# Mutating a minibinder against a Flammeovirga DinB-like protein

The target is a DinB-like domain-containing protein from Flammeovirga.

Target sequence: MNHQVTHSAIELCAQLNDLLSQISDDQFSAPLPLFSGSSIGQHTRHIVEFYQCLILSVKQREKVCYEDRQRSLPLESDRSYASQQLEELQQQLTIVGDYPSEITLLVKDFDDQLVSKDWESASTVTREIHYCNEHTVHHLAIIKVGLKHYFPEVQLNEIFGVAKSTFAYRKGK

Starting binder: SMSESDIKFFESLLELLADELEENPFMTEEEVKEKADKLIELIDKFKNGEITRDEIRKEFKDFLLQ

In silico complex, binder last:
């Protein structure tokens, strides 16, 4: 298992959880005009659900299909529940290397005629954690823009949305 | 501060950023952060009266395409 990709995932979850600790429940669920009416909670839910989908599928030796991921509405509306799930993810990620590394990715797709076109690909747990990390980084970038405008009192680490510094810190101190 | 019209303008730029992030698989974490930071900078300059919407649209679009 690639320790850097897993440590990056844990760091990104920790950065998001630190943000959640600084905002109110109302701020978490507020529809924000800069987000086209979506909320920090909705971005949080998307991040958490992707990691949960991967981890659960790996544990059960099922195909990974992000399009079929379980949706959990409390993740966007209940800040303390979202925080608890982020803490659980960080713990689950510390042991994700104990599972078989080879997996099947199932992609549900549509052509330009909206006809369903599913396909499968060989993948690895490491590759899919990297994908979830990239997905998370994109959401954190959008969240940062909204926070700086709407809630400037929130204290963000200068590396917010970047986790490679954790790897570099541990390797090249 | 920003009017409702100003907020819709920046909403459209954030959507452009989101689209670029989804469509460019070669972007590094640092590049993603730099693009978000640039938008934050432009919003701040706009609030301070230092830059116009037309200047922002051109500057940010050129920055995204680098």
């Amino acid at each position: 298992m690639n320790h850097q990709v897993t440590h990056s995932a844990i760091e990104l979850c920790a950065q998001l959880n630190d943000l959640l600790s600084q905002i109110s429940d109302d701020q978490f669920s507020a529809p924000l005009p800069l987000f086209s009416g979506s909320s920090i909670g909705q971005h949080t839910r998307h991040i958490v659900e992707f990691y949960q989908c991967l981890i659960l599928s790996v544990k059960q030796r099922e195909k990974v299909c992000y399009e079929d991921r379980q949706r959990s509405l409390p993740l966007e509306s209940d800040r303390s529940y979202a925080s608890q799930q982020l803490e659980e993810l960080q713990q689950q990620l510390t042991i994700v290397g104990d599972y078989p590394s080879e997996i099947t990715l199932l992609v549900k797709d549509f052509d330009d005629q909206l006809v369903s076109k599913d396909w499968e690909s060989a993948s690895t747990v490491t590759r899919e954690i990297h994908y979830c990390n990239e997905h998370t980084v994109h959401h954190l970038a959008i969240i940062k823009v909204g926070l700086k405008h709407y809630f400037p009192e929130v204290q963000l680490n200068e590396i917010f949305g970047v986790a490679k510094s954790t790897f570099a810190y541990r390797k090249g101190k | 501060s920003m009017s409702e019209s100003d907020i819709k303008f920046f909403e459209s730029l954030l959507e452009l950023l989101a689209d670029e992030l989804e469509e460019n698989p070669f972007m590094t974490e640092e590049e993603v952060k730099e693009k978000a930071d640039k938008l934050i900078e432009l919003i701040d300059k706009f609030k301070n009266g230092e830059i116009t919407r037309d200047e922002i649209r051109k500057e940010f679009k050129d920055f995204l395409l680098q």

All structures and binding effects here are computed predictions, with no experimental measurements behind them.

## 1. E15D+E30G+I43F

Problem: Binder E15 (helix 1) hydrogen-bonds to target S36, while E30 and I43 (helix 2) graze target V162 and V145/H149, respectively. What does E15D+E30G+I43F do?

Solution: It underperforms badly in silico and yields no reliable pose. A shorter acid, a helix-loosening glycine or a bulky ring could each be responsible.

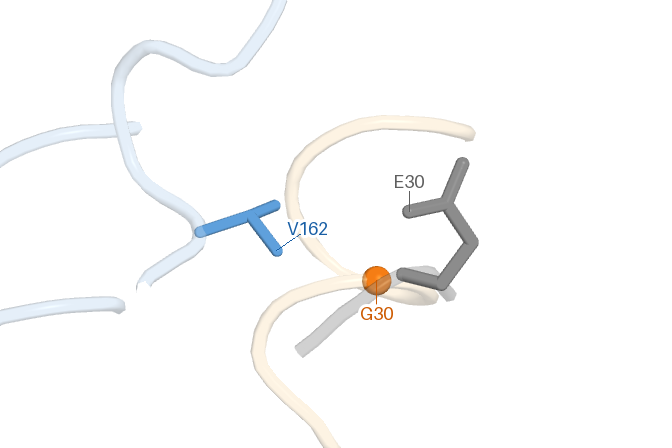
E30G beside target V162, overlaid on the earlier pose, with the old side chain gray, the new one orange and the target blue. Here and below, any dashes link polar atoms that lie close in one sampled model; only those that persist from model to model count as bonds in the text.

## 2. A18E+L21I+E29A

Problem: In binder helix 1, A18 brushes target I142 and L21 rests on target H138. Binder E29 (helix 2) contacts target V137 and V162 and hydrogen-bonds to the A163/K164 backbone. How does A18E+L21I+E29A fare?

Solution: Predicted binding is essentially unchanged, so the starting design stays. E18 packs against I142 and I21 keeps H138, but A29 retains only V137. Binder V32 and L39 also lose target V137 and V145. Gains and losses may cancel.

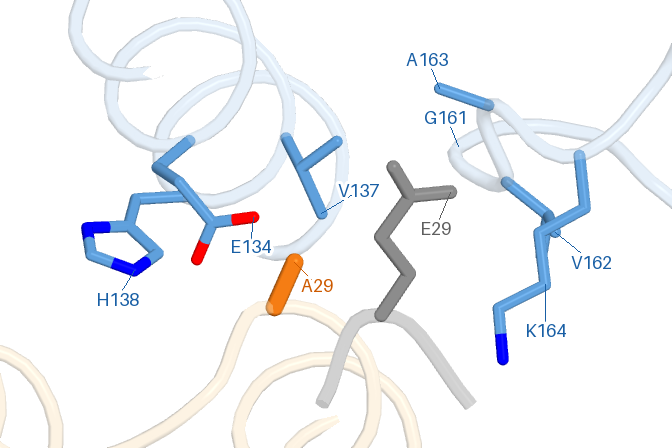
E29A near target V137, V162, A163 and K164.

## 3. E30M

Problem: Binder E30 only grazes target V162. What happens with E30M?

Solution: Predicted binding is greatly improved, and this candidate becomes the running best. M30 packs against target V162 and F167. A flexible, nonpolar side chain probably suits this greasy patch better than a charged one.

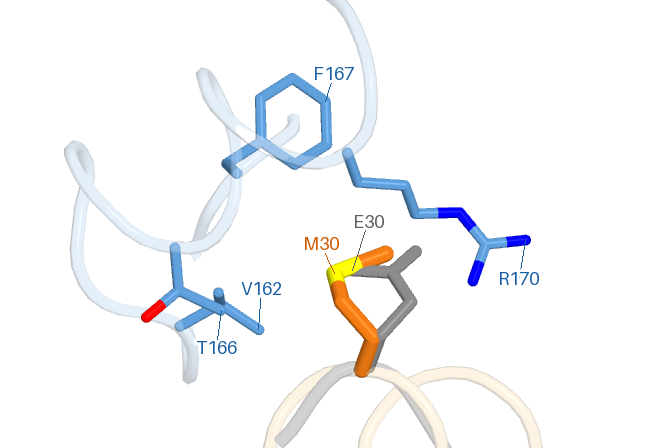
E30M with target V162, T166, F167 and R170.

## 4. E11L+K33N+A36I

Problem: Binder E11 (helix 1) touches and hydrogen-bonds to target S36. In helix 2, K33 lies on target V162 near the like-charged K144, and A36 sits against target A141. What about E11L+K33N+A36I?

Solution: The combination is predicted to be very harmful, leaving no credible pose. Leucine cannot make the hydrogen bond and isoleucine may crowd A141, but the effects cannot be separated.

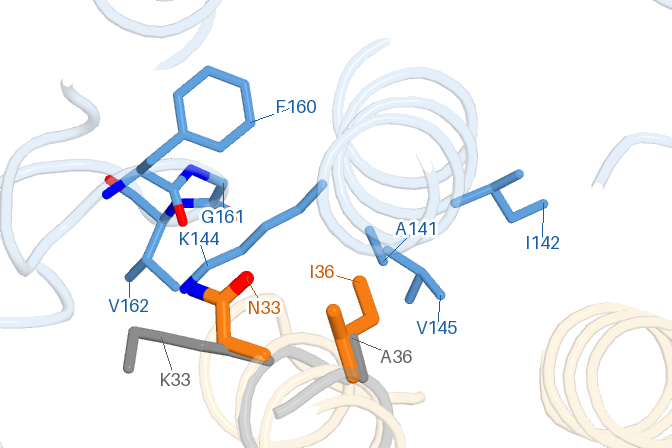
K33N+A36I, overlaid on the earlier pose, near target A141, K144 and V162.

## 5. E11K

Problem: Binder E11 hydrogen-bonds to S36 in a target loop. What does the charge reversal E11K do?

Solution: It is predicted to destabilize the complex severely. K11 still touches S36, but the hydrogen bond is gone, suggesting that the serine needs an acceptor such as carboxylate.

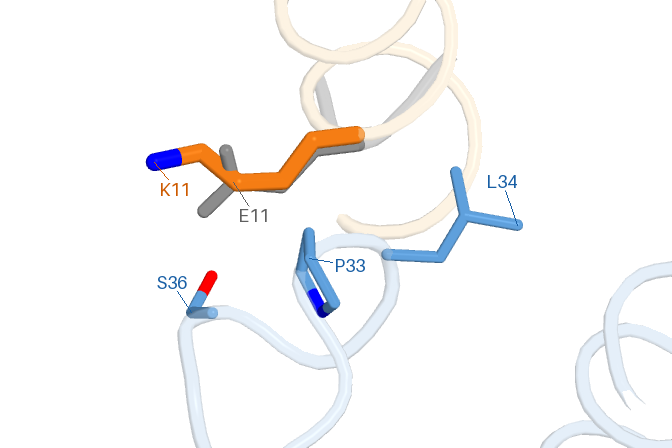
E11K with target P33, L34 and S36.

## 6. L14K

Problem: Binder L14 (helix 1) nestles among target L34, F35, I142 and V145. How does L14K compare?

Solution: Predicted binding is sharply reduced, and no dependable pose emerges. Burying a charge among four hydrophobic side chains is likely too costly.

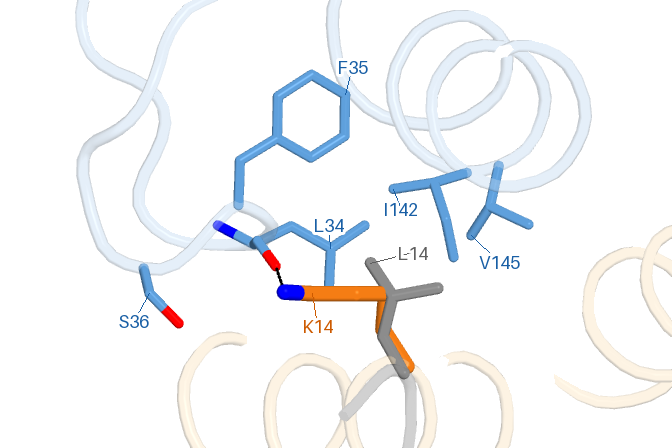
L14K with target L34, F35, I142 and V145.

## 7. E11Y

Problem: Binder E11 meets target S36 with a carboxylate. What follows from E11Y?

Solution: The candidate underperforms heavily in silico, with no trustworthy pose. Tyrosine has a hydroxyl, but its rigid ring probably cannot reproduce glutamate's bonding geometry.

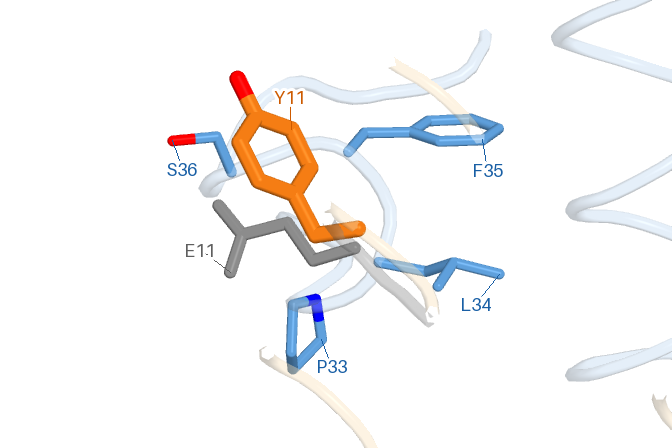
E11Y beside target P33, L34, F35 and S36.

## 8. L14F+M30Y+E34L

Problem: Binder L14 fills the hydrophobic cluster, M30 covers target V162 and F167, and E34 (helix 2) has no persistent target contact. What does L14F+M30Y+E34L bring?

Solution: It is predicted to be very harmful, and the binder finds no convincing placement. Either ring might overfill its site, though no single mutation can be blamed.

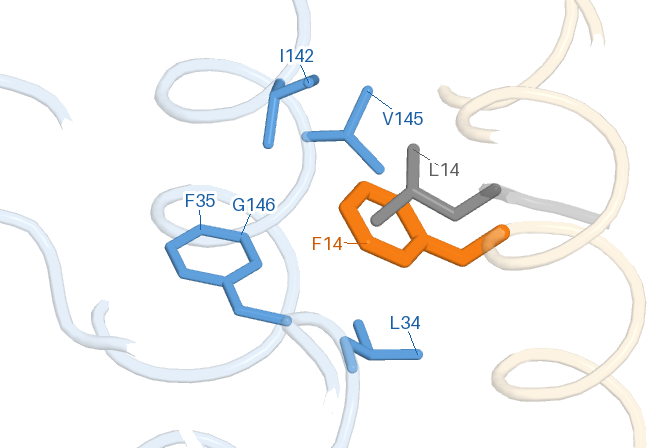
L14F among target L34, F35, I142 and V145.

## 9. F26G

Problem: Binder F26, in the loop between helices 1 and 2, makes no lasting target contact. Does F26G matter?

Solution: It is predicted to be helpful and joins M30 in the running best. G26 has no stable contact either, so the interface does not explain the gain. Glycine may ease the turn between the helices.

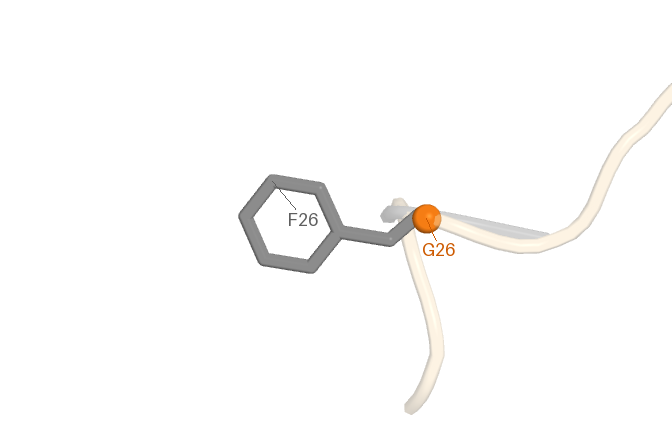
F26G, with no target residue close enough to draw.

## 10. I7M+F10L+E29Q

Problem: In binder helix 1, I7 contacts target P33 and H149, and F10 skims target L34. Binder E29 lies on target V137 and V162, hydrogen-bonding to the A163 backbone. What does I7M+F10L+E29Q change?

Solution: The candidate outperforms the running best in silico, and all three mutations carry forward. M7 shifts to L34, L10 lightly touches L34 and H149, and Q29 keeps its contacts while adding target T166. A closer fit may explain the gain, but the credit cannot be divided.

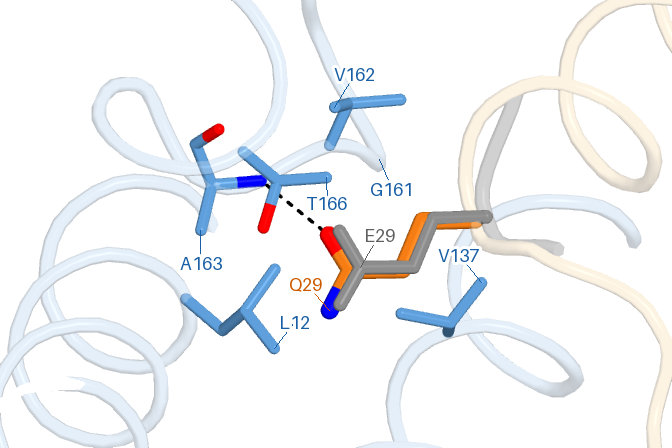
E29Q with target V137, V162, A163 and T166.

## 11. L10F

Problem: Binder L10 brushes target L34 and H149. What does the reversion L10F do?

Solution: Predicted binding is reduced. F10 grazes only L34. Leucine seems to fit this edge better, though such faint contacts explain little.

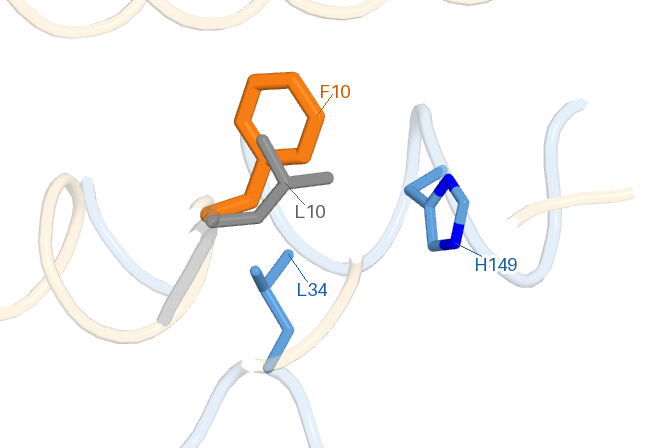
L10F with target L34 and H149.

## 12. M30Q

Problem: Binder M30 now packs against target V162, F167 and R170. How does M30Q fare?

Solution: It underperforms in silico. Q30 only skims V162, and binder E15 loses its hydrogen bond to target S36. Glutamine is similar in length to methionine, so nonpolar character probably matters here, as the original glutamate also suggests.

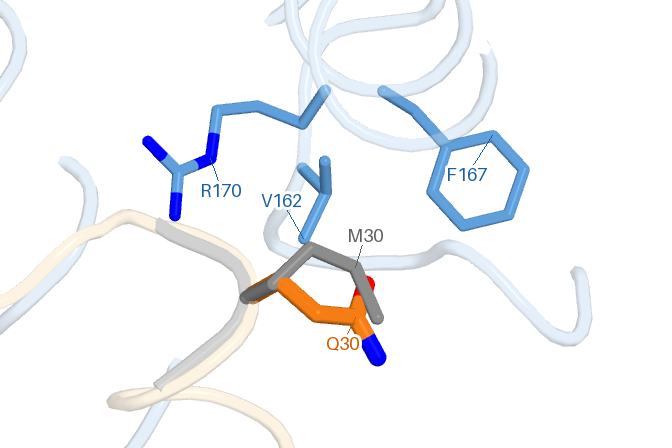
M30Q with target V162, F167 and R170.

## 13. D37M

Problem: Binder D37 (helix 2) forms a salt bridge with target K144. What is the effect of D37M?

Solution: The mutation is predicted to destabilize the complex strongly. M37 hardly reaches K144, and binder M2 loses target H149. Without the acid, K144 is probably left uncompensated beside the binder's positive K33.

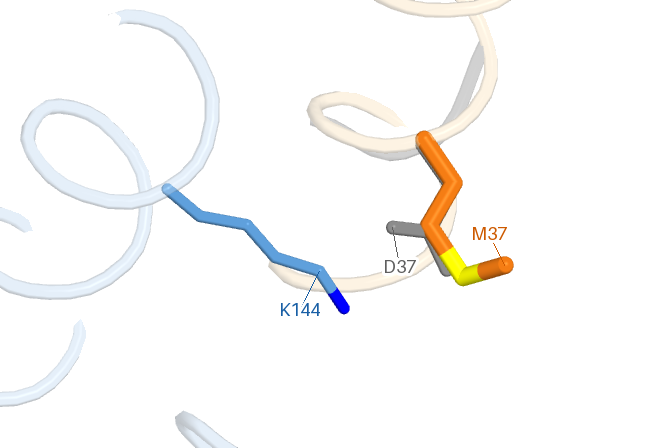
D37M with target K144.

## 14. E11M+P25A+A36W

Problem: Binder E11 bonds to target S36, loop residue P25 grazes target E134, and A36 rests on target A141. Where does E11M+P25A+A36W lead?

Solution: Predicted binding is drastically reduced, with no reliable pose. Losing the hydrogen bond or forcing tryptophan into an alanine-sized space could account for it, and the loop change may contribute.

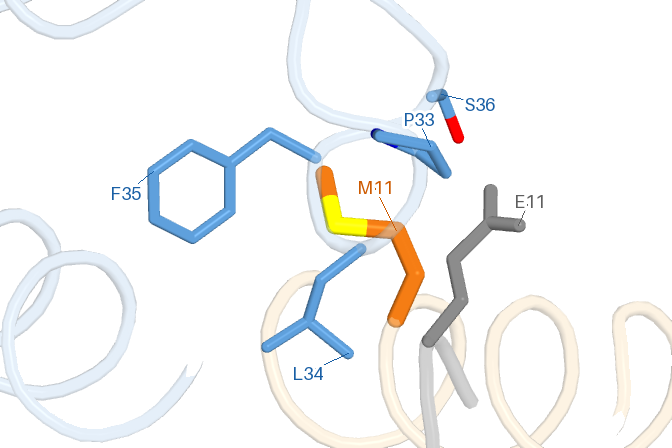
E11M near target P33, L34, F35 and S36.

## 15. E11F

Problem: Binder E11 both touches and hydrogen-bonds to target S36. How does E11F compare?

Solution: It is predicted to be harmful, though less so than lysine or tyrosine was earlier. F11 packs against target F35 and S36 without the hydrogen bond. Binder E15 also loses its bond to S36, while M2 loses its packing and K47 its bond with target H149. The added packing apparently cannot repay these losses.

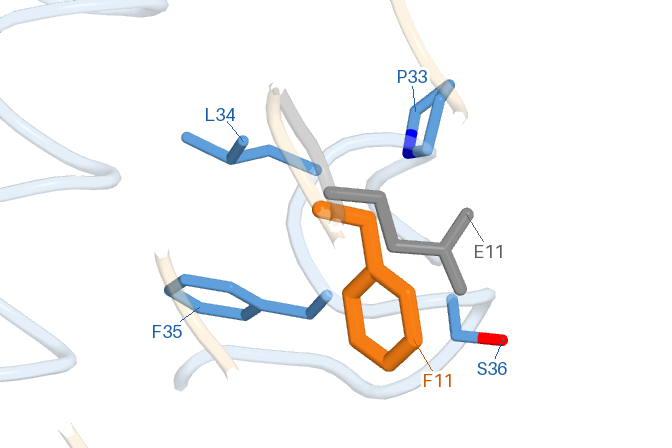
E11F with target P33, L34, F35 and S36.

## 16. L10P

Problem: Binder L10 sits within helix 1, just touching target L34 and H149. What does L10P do?

Solution: It underperforms by a wide margin in silico. P10 packs against L34 and binder E11 gains target P33, but binder M7 loses L34 and E15 loses its bond to target S36. Proline lacks a backbone NH and likely distorts the helix.

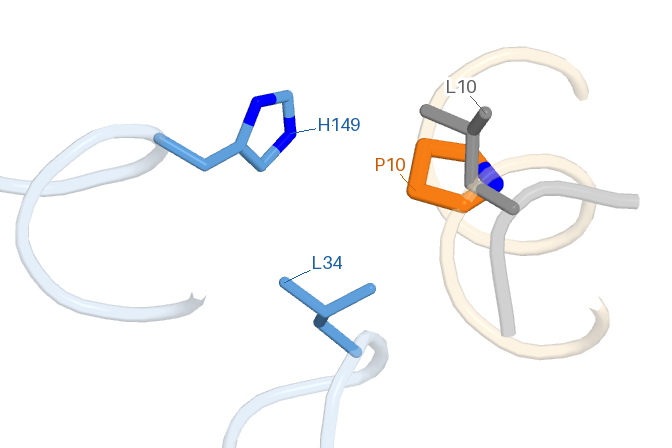
L10P with target L34 and H149.

## What this target wants

The best design is candidate 10, which carries I7M+F10L+F26G+E29Q+E30M. It far outperforms the starting binder in silico, with a confidently predicted interface.

Final binder: SMSESDMKFLESLLELLADELEENPGMTQMEVKEKADKLIELIDKFKNGEITRDEIRKEFKDFLLQ

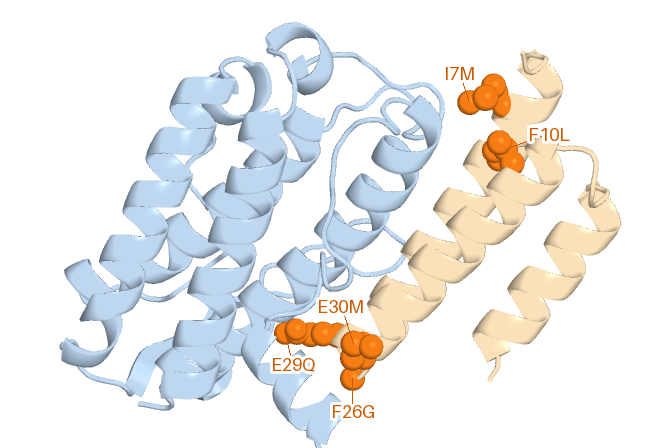
The final complex, with the target pale blue, the binder pale orange and mutated side chains as orange spheres.

The predictions favor two hydrophobic anchors on the binder: leucine at 14, among target L34, F35, I142 and V145, and methionine at 30, against target V162, F167 and R170. They also favor two acids, E11 to hydrogen-bond with target S36 and D37 to pair with target K144. Glycine is preferred over phenylalanine at binder loop position 26, and leucine over phenylalanine or proline at 10.

Other binder contacts are less well tested. L21, V32, A36, L39 and I40 line the target helix from V137 to K148, Q29 bonds to the target's A163 backbone, and E15 and K47 bond to target S36 and H149.

The predictions argue against charge at binder position 14, polar side chains at 30, replacing the acids at 11 or 37, and proline within helix 1. Bulkier residues at 14 and 36 also look risky, although they appear only alongside other mutations.